The target here is adenine phosphoribosyltransferase, an enzyme that salvages adenine by turning it into the nucleotide AMP. The binder is a nanobody of 118 residues. Everything below, structures and outcomes alike, comes from computer prediction; no binding has been measured in a laboratory.

Target sequence: MNLKDYIATIENYPKEGITFRDISPLMADGNAYSYAVREIVQYATDKKIDMIVGPEARGFIVGCPVAFELGIGFAPVRKPGKLPREVISADYEKEYGVDTLTMHADAIKPGQRVLIVDDLLATGGTVKATIEMIEKLGGVVAGCAFLVELDELNGREKIGDYDYKVLMHY
Starting nanobody: QVQLQESGGGLVQAGGSLRLSCAGSGRIPSSYRMAWFRQAPGKEREFVSSIRWSDGSTVYRDSVKGRFTIARDNAANAVYLQMNSLKPEDTAVYYCAAINLKTAELYWGQGTQVTVSS

This is the structural model for those sequences.
């Protein structure tokens, strides 16, 4: 299956000069969506994953089906103020400024093996912040999986020594 | 398999300092993260600090940030934890850990006791 056939490309969205890679047609097609999820499940199968972690919102859309298929839990990463109860946080730099991400302080137990799942690897800020939070909780990042990588943004540099999988490159 | 040997634990008064050391049995590959965990009696083991072998970047548990410093010495094949402004709440067995970032395999040392008296 060629998953790129299910990606819509929208020029100048959300603003001038941006090429947006829209995964909505992939999600809407049961065969393409199931195929993409199963490719990530296959990547995870020999890694003894205890927990899936995914950032809002599209990391939920990809990560939750993976967690379901593996029969394991899912822990969300969200912007500040979106999760009740005690959270931990990590900052990351973007083009101009700093963003913050949070996850529950009890989401990961020490020694648990975690797979990070998101739809997009762009600059790598989100995945770097997510790795930091997992490590603060004593978790072990066993891999990172993405539907799409934007190669020109060099997000894989933020992943560095960790193992990762990408289904599509642009 | 990497074998880890901790040293430097002991009894110290509150407000004092200790330096823990962890030596690997062989060269630590660049793809590893080295970490300190601790476990107090009756409690779960908890993360303290880590350092990536490749670039030296560090992570700290919030309760120790500013008091504890993790450092690596590539030549000595060792990682250190400098613990300043120690509190009775820091009393625990401290474990060195090595994490292979490619495989996520986790190796533990045997632990060293740190006791902080008031």
């Amino acid at each position: 299956m060629n998953l790129k056939d299910y990606i819509a490309t929208i020029e100048n969205y959300p603003k001038e000069g941006i090429t947006f890679r829209d995964i909505s047609p992939l999600m809407a097609d049961g065969n393409a969506y199931s195929y993409a999820v199963r490719e990530i499940v296959q990547y995870a199968t020999d890694k003894k994953i205890d927990m899936i972690v995914g950032p809002e919102a599209r990391g939920f859309i990809v990560g939750c089906p993976v967690a379901f298929e593996l029969g394991i839990g899912f822990a969300p990463v969200r912007k500040p103020g979106k999760l009740p109860r005690e959270v931990i946080s990590a900052d990351y730099e973007k083009e101009y400024g700093v963003d913050t991400l949070t996850m529950h302080a009890d989401a990961i137990k020490p020694g648990q093996r975690v797979l990070i799942v998101d739809d997009l690897l762009a600059t790598g800020g989100t995945v770097k912040a997510t790795i930091e939070m997992i490590e603060k909780l004593g978790g072990v990042v066993a891999g990172c999986a993405f539907l799409v990588e934007l190669d020109e943004l060099n997000g894989r540099e933020k992943i560095g020594d960790y193992d990762y999988k990408v289904l599509m490159h642009y | 398999q990497v074998q880890l040997q901790e040293s430097g634990g002991g009894l110290v008064q509150a407000g004092g300092s200790l330096r823990l050391s962890c030596a690997g049995s062989g060269r630590i590959p660049s793809s590893y993260r080295m970490a300190w965990f601790r476990q107090a009696p009756g409690k779960e083991r908890e993360f303290v600090s880590s350092i990536r072998w490749s670039d030296g970047s560090t992570v700290y548990r919030d309760s120790v940030k500013g008091r504890f410093t993790i450092a690596r010495d590539n030549a000595a094949n060792a990682v250190y934890l400098q613990m300043n402004s120690l509190k009775p709440e820091d009393t625990a067995v401290y474990y060195c850990a090595a994490i292979n970032l490619k495989t996520a395999e986790l190796y533990w040392g045997q632990g060293t006791q740190v006791t902080v008296s008031s």

Residues are numbered sequentially along each chain. In the predicted complex, the starting nanobody sits against a patch of the enzyme that mixes charged residues (Glu132, Glu135, Lys136, Asp161) with small or nonpolar ones (Gly138, Val140, Ala142). From the binder's CDR1, Arg33 forms a salt bridge with target Glu135. From CDR2, Ser54 hydrogen-bonds to Asp161 and Val59 rests on Glu132 and Lys136. In CDR3, Leu101 and Lys102 lie against Asp161, while the backbones of Thr103 and Ala104 hydrogen-bond to Arg113. Two framework phenylalanines, Phe37 and Phe47, and the framework residue Asp62, which pairs with Lys136, complete the contact. Each candidate below changes the reference, meaning the best design so far.

What happens if a long, charged side chain goes in near the end of CDR3? The first candidate is Leu106→Arg. In the reference, Leu106 only grazes target Val140. Computed binding goes down sharply, and the model no longer settles on a placement it trusts. A likely reason is that a charged group suits this nonpolar spot poorly. The reference stays as it is.

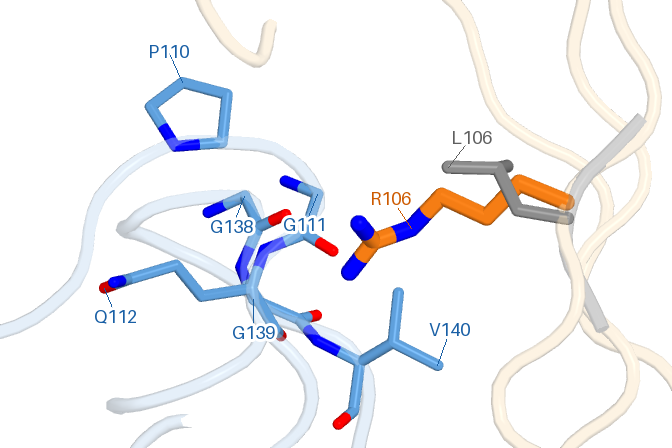
Leu106→Arg, laid onto the earlier design's pose, with the old side chain in gray, the new one in orange and target residues including Gly138, Gly139 and Val140 in blue. In every panel, a dashed line is a polar contact in that particular model; the description keeps to bonds found in a majority of the models.

How much does the side chain at position 59 matter? Val59→Ala trims a CDR2 residue that touches Glu132 and Lys136. By the model, the candidate is about as likely to bind as before, so the swap is not kept. Ala59 has no lasting contact with the target, and the hydrogen bond from Ser54 to Asp161 also disappears. Presumably valine's small nonpolar surface contributes little here.

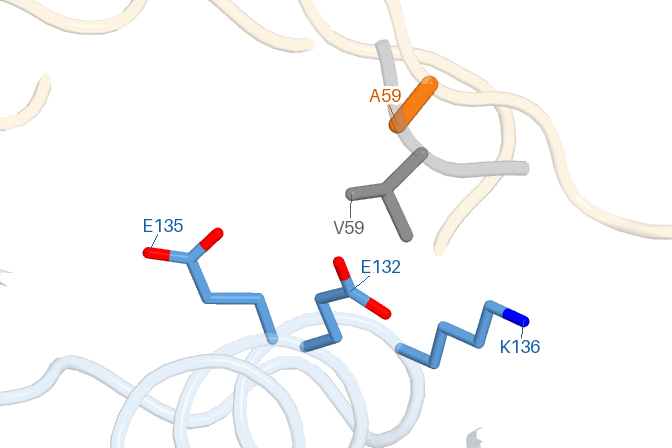
Val59→Ala in CDR2, with target residues Glu132, Glu135 and Lys136.

Can an aromatic ring stand in for a positive charge in CDR3? Lys102→Phe tests this where the lysine lies against Asp161. The candidate is far less likely to bind, by the model, and its placement becomes uncertain. The probable cause is the lost positive charge, which suits a neighborhood containing acidic Asp161. Lys102 remains.

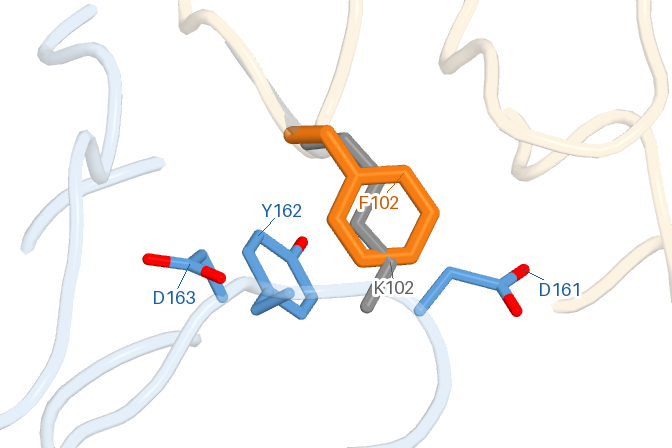
Lys102→Phe in CDR3, with target residues Asp161, Tyr162 and Asp163.

Next door, does the loop accept a proline? Leu101→Pro replaces a side chain that rests on Asp161 and Tyr162. Computed binding drops steeply, again without a dependable pose. Proline is rigid and restricts the backbone, which may keep the loop from taking the shape it needs. Leucine stays.

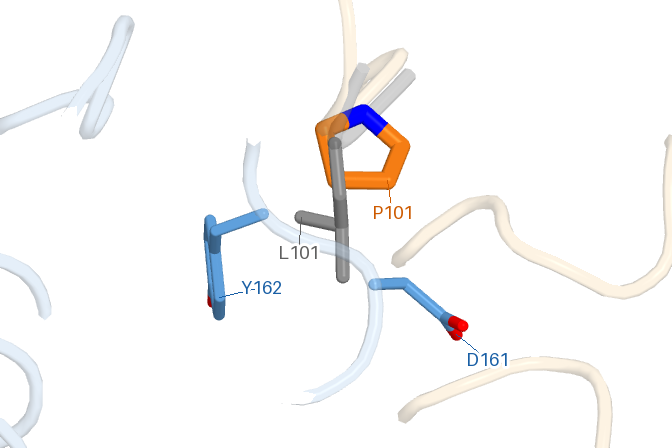
Leu101→Pro in CDR3, with target residues Asp161 and Tyr162.

What does an acidic side chain do at position 103? The candidate is Thr103→Asp, at a residue whose backbone hydrogen-bonds to Arg113. It is more likely to bind, by the model, and Asp103 joins the reference. Yet the listed contact is the same: a backbone hydrogen bond to Arg113. The contacts do not explain the gain.

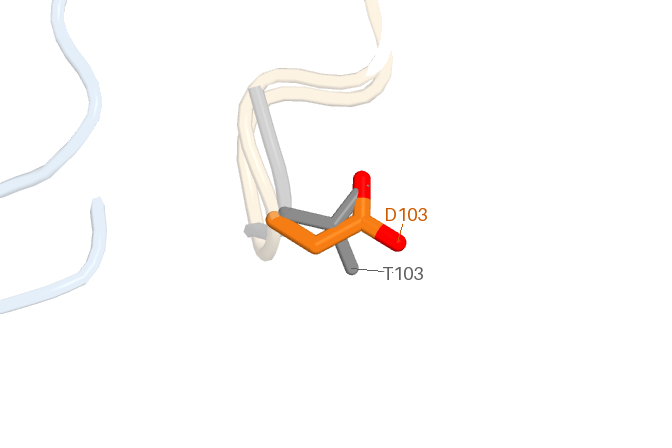
Thr103→Asp in CDR3, where no target residue is close enough to be drawn.

Is the side chain at 103 needed, if the backbone makes the contact? Asp103→Ala removes most of it. Computed binding falls a long way, and no trustworthy pose emerges. Since the aspartate side chain has no listed contact with the target, its polarity may instead help the loop hold its shape. Asp103 is retained.

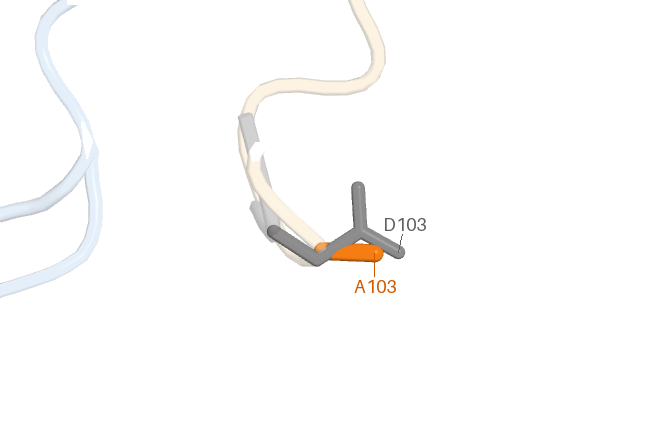
Asp103→Ala in CDR3, where no target residue is close enough to be drawn.

What if much of CDR3 is reworked at once? This candidate combines Pro29→Ser/Leu101→Thr/Asp103→Thr/Ala104→Gly. Pro29, in CDR1, has no steady contact; Leu101 covers Asp161 and Tyr162; the backbones of 103 and 104 bond to Arg113, and Ala104 also touches Ala142. The set is less likely to bind, by the model, and is dropped. The nanobody takes a different pose, in which Thr101, Thr103 and Gly104 make only glancing contacts, with Val140 common to all three. Smaller side chains at 101 and 104 offer less surface, but four swaps together cannot show which one matters.

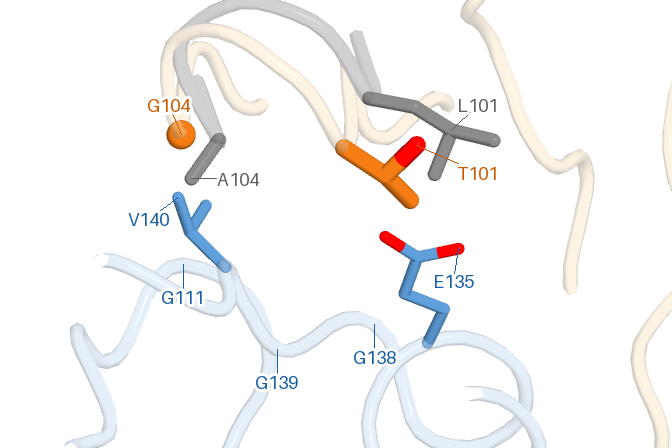
Leu101→Thr and Ala104→Gly, with the old binder laid onto the new pose and target residues Glu135, Gly138 and Val140 among those drawn.

Does position 33 need arginine, or just a positive charge? Arg33→Lys keeps the charge. In the reference, the arginine packs against Glu135, forms a salt bridge with it and hydrogen-bonds to Tyr162. Computed binding is essentially unchanged, so arginine stays. Lys33 keeps the salt bridge and the packing but loses the bond to Tyr162, which suggests that the charge opposite Glu135 counts for more.

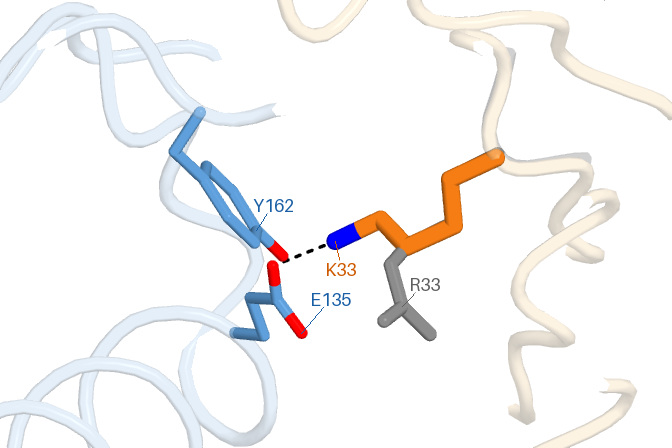
Arg33→Lys in CDR1, with target residues Glu135 and Tyr162.

Could position 103 do without a side chain altogether? Asp103→Gly keeps only the backbone, the part that bonds to Arg113. The candidate is much less likely to bind, by the model, and its pose is no longer reliable. As with alanine, the missing polar side chain is a plausible cause; glycine also makes the loop more flexible. Asp103 holds its place.

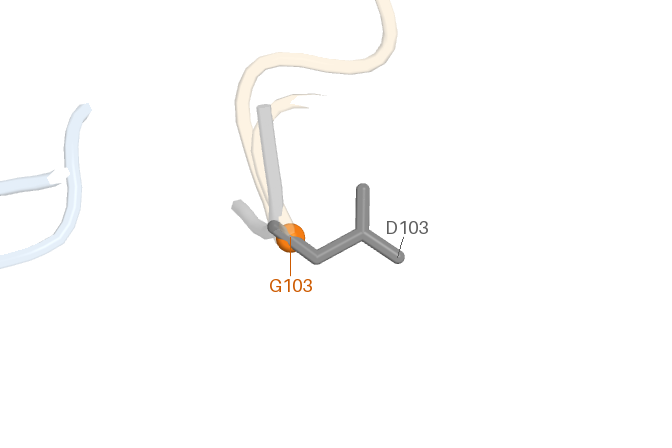
Asp103→Gly in CDR3, where no target residue is close enough to be drawn.

What does a longer, more flexible nonpolar side chain do at 101? Leu101→Met changes the residue resting on Asp161 and Tyr162. Computed binding goes up, and Met101 enters the reference beside Asp103. The methionine touches the same two residues, while Arg52 in CDR2 gains a salt bridge with Glu135. That added charge pairing may account for part of the improvement.

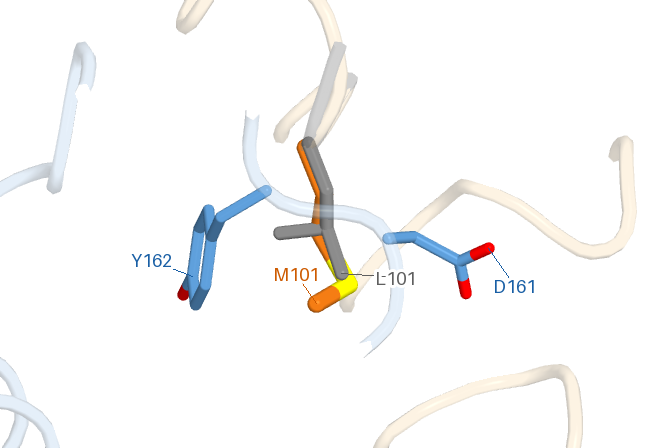
Leu101→Met in CDR3, with target residues Asp161 and Tyr162.

Can more charge be spread across the three loops? The next candidate is Ser30→Arg/Ser31→Lys/Arg52→Lys/Ala104→Glu. Ser30 is loosely near Asp161 and Ser31 rests on it, Arg52 pairs with Glu135, and Ala104 touches Ala142 while its backbone bonds to Arg113. This one is far less likely to bind, by the model, with no pose to rely on. Positive charges near Asp161 look reasonable on paper, so the contacts don't settle which swap does the harm. None is kept.

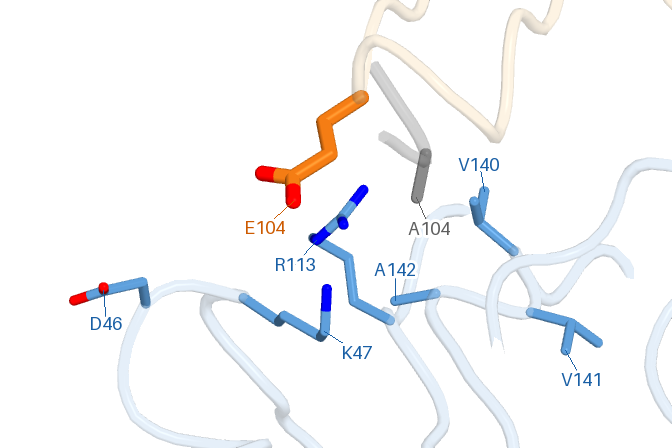
Ala104→Glu in CDR3, with target residues including Arg113, Val140 and Ala142.

Is there room for a large aromatic residue at 54? Ser54→Tyr tests a CDR2 position that now sits only loosely near Asp161. Computed binding falls sharply. Tyr54 finds no steady contact of its own, and two neighbors lose theirs: Ser31 with Asp161, and Arg52 with Glu135. The bulk of tyrosine probably disturbs the fit around it. Serine remains.

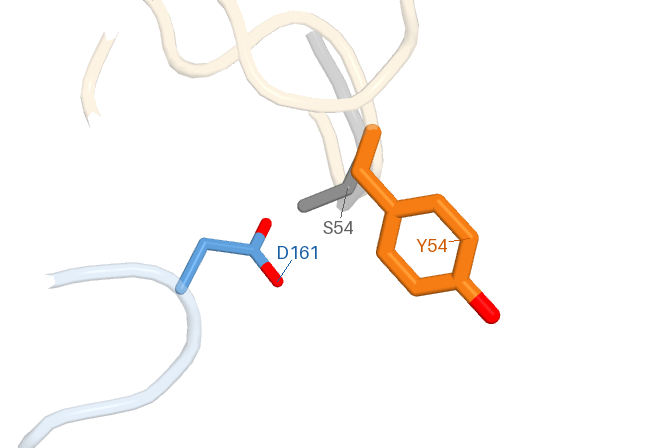
Ser54→Tyr in CDR2, with target residue Asp161.

What if four contact positions change together? This candidate is Ser31→Asn/Val59→Leu/Met101→Asn/Asp103→Thr. Ser31 rests on Asp161, Val59 on Lys136, and Met101 on Asp161 and Tyr162, while the backbone of Asp103 bonds to Arg113. The combination is more likely to bind, by the model, and all four swaps are carried forward, which returns 103 to its original threonine. Asn101 adds a hydrogen bond to Asp161, Leu59 reaches Glu132, Glu135 and Lys136, and Lys102 gains a salt bridge with Asp163. Against that, Arg33 loses its bond to Tyr162 and Phe47 some of its packing. Polar Asn101 and larger Leu59 plausibly help, but the credit belongs to the set.

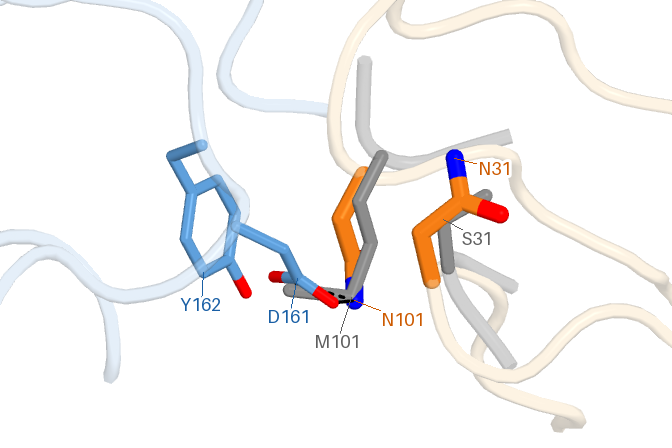
Met101→Asn and Ser31→Asn, with target residues Asp161 and Tyr162.

Can position 33 be nonpolar? Arg33→Val replaces the residue that packs on and pairs with Glu135. The candidate is far less likely to bind, by the model. Val33 has no steady contact, the pose shifts, and Lys102 loses its salt bridge with Asp163, though Phe37 picks up Pro110. An uncharged side chain cannot pair with Glu135, which probably explains much of the drop. Arg33 stays.

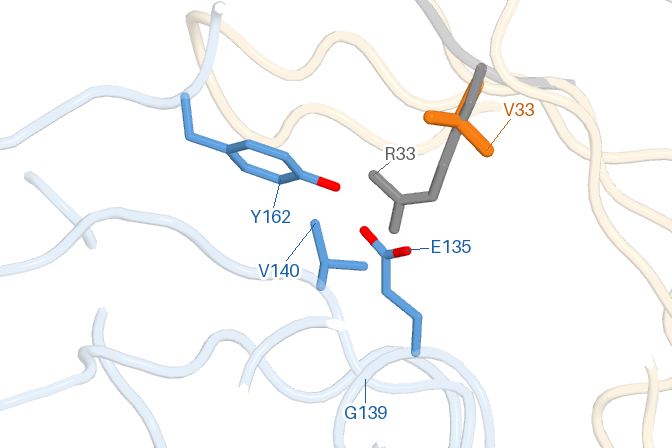
Arg33→Val in CDR1, with target residues Glu135, Gly139, Val140 and Tyr162.

Would a bigger nonpolar side chain fill space at 99? Ile99→Phe changes a CDR3 residue that just reaches Val140. Computed binding goes down by a wide margin, even though Phe99 does pack on Val140. In exchange, Thr103 loses its backbone bond to Arg113 and Ala104 its contact with Val140. The larger ring may push the loop out of place. Isoleucine is kept.

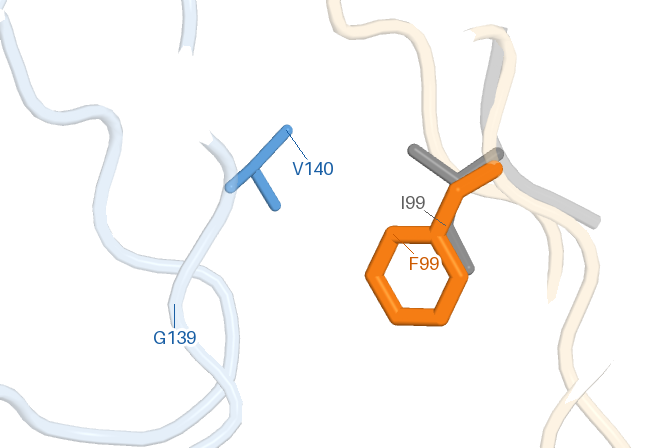
Ile99→Phe in CDR3, with target residues Gly139 and Val140.

How does a mixed set across all three loops fare? It consists of Arg33→His/Leu59→Val/Ile99→Thr/Asn101→Asp. Arg33 pairs with Glu135, Leu59 covers Glu132, Glu135 and Lys136, Ile99 skims Val140, and Asn101 bonds to Asp161. The candidate is much less likely to bind, by the model, and its placement can't be trusted. An acidic Asp101 beside acidic Asp161 is one likely problem, though the swaps aren't separated. The reference is unchanged.

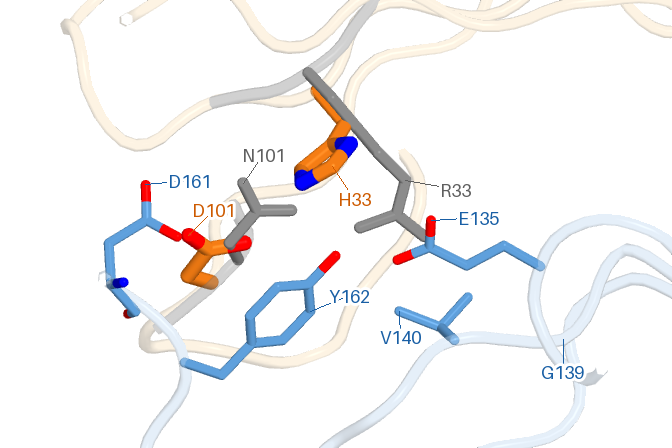
Arg33→His and Asn101→Asp, laid onto the earlier design's pose, with target residues including Glu135, Asp161 and Tyr162.

And a set that leans nonpolar? Here it is Arg33→Leu/Leu59→Met/Ile99→Leu/Ala104→Gly, at the same first three positions plus Ala104, which touches Val140 and Ala142 and bonds to Arg113 through its backbone. Computed binding drops heavily, and the nanobody adopts a different pose. New contacts do form: Met59 with Ile88 and Met133, Leu99 with Pro110 and Gly138, and Leu33 with Lys136. Extra nonpolar contact evidently doesn't compensate, and the lost charge opposite Glu135 is a likely contributor. None of the four is adopted.

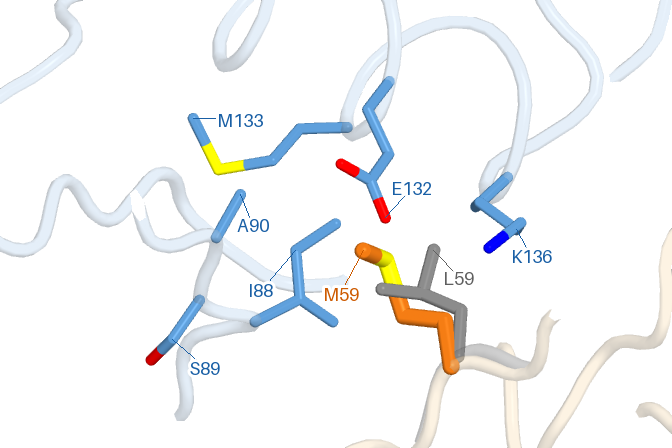
Leu59→Met in CDR2, with the old binder laid onto the new pose and target residues including Ile88, Glu132, Met133 and Lys136.

What about more aromatic side chains? The candidate is Asn31→His/Tyr32→Trp/Asn101→Phe/Ala104→His. Asn31 rests on Asp161 and Tyr32 comes near it, Asn101 hydrogen-bonds to it, and Ala104 sits by Val140 and Ala142. The set is far less likely to bind, by the model, and yields no dependable pose. Phe101 cannot replace asparagine's side-chain hydrogen bond, and the added bulk may crowd the site, but the swaps can't be told apart. The reference stands.

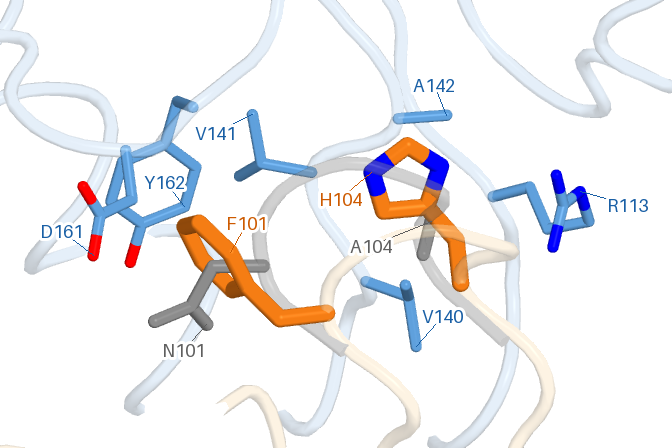
Ala104→His and Asn101→Phe in CDR3, with target residues including Arg113, Val140, Asp161 and Tyr162.

The best design overall is therefore the one from the Asn31/Leu59/Asn101/Thr103 set. It differs from the starting nanobody at three positions, Ser31→Asn, Val59→Leu and Leu101→Asn, and is far more likely to bind than that start, by the model.

Final nanobody: QVQLQESGGGLVQAGGSLRLSCAGSGRIPSNYRMAWFRQAPGKEREFVSSIRWSDGSTLYRDSVKGRFTIARDNAANAVYLQMNSLKPEDTAVYYCAAINNKTAELYWGQGTQVTVSS

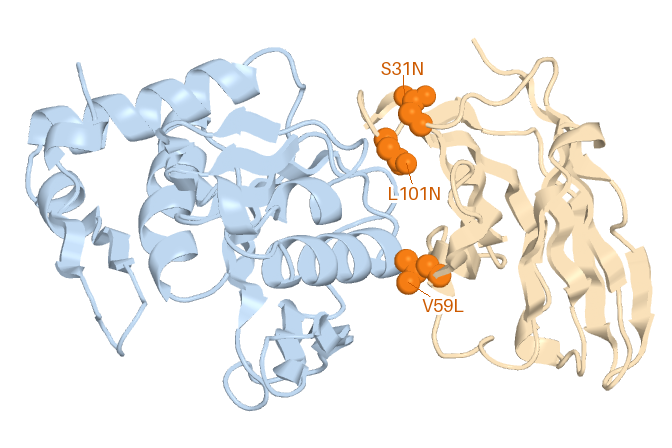
The whole final complex, with the target in pale blue, the binder in pale orange and the side chains that differ from the start as orange spheres.

What does this target want from a binder? The predictions favor positive charge opposite its acidic residues. Position 33 works with arginine or lysine facing Glu135 but not with valine, and leucine and histidine appear there only in losing sets. Position 102 favors lysine, near Asp161 and Asp163, over phenylalanine.

Position 101 lies on Asp161 and Tyr162 and is more adaptable. Leucine, methionine and asparagine all appear in reference designs, while proline is strongly disfavored; threonine, aspartate and phenylalanine occur only in losing combinations. At 103, the backbone meets Arg113, yet the side chain still matters: threonine and aspartate serve, alanine and glycine do not.

Near Val140, the predictions advise restraint. Keep isoleucine at 99 rather than phenylalanine, and avoid arginine at 106. Alanine at 104 looks safest, although its replacements were tried only in groups. In CDR2, keep 54 small. Leucine at 59 and asparagine at 31 belong to the best design, but their separate contributions remain unknown. Above all, the predictions favor preserving the charge pairs and the CDR3 backbone bonds over adding bulk or nonpolar surface.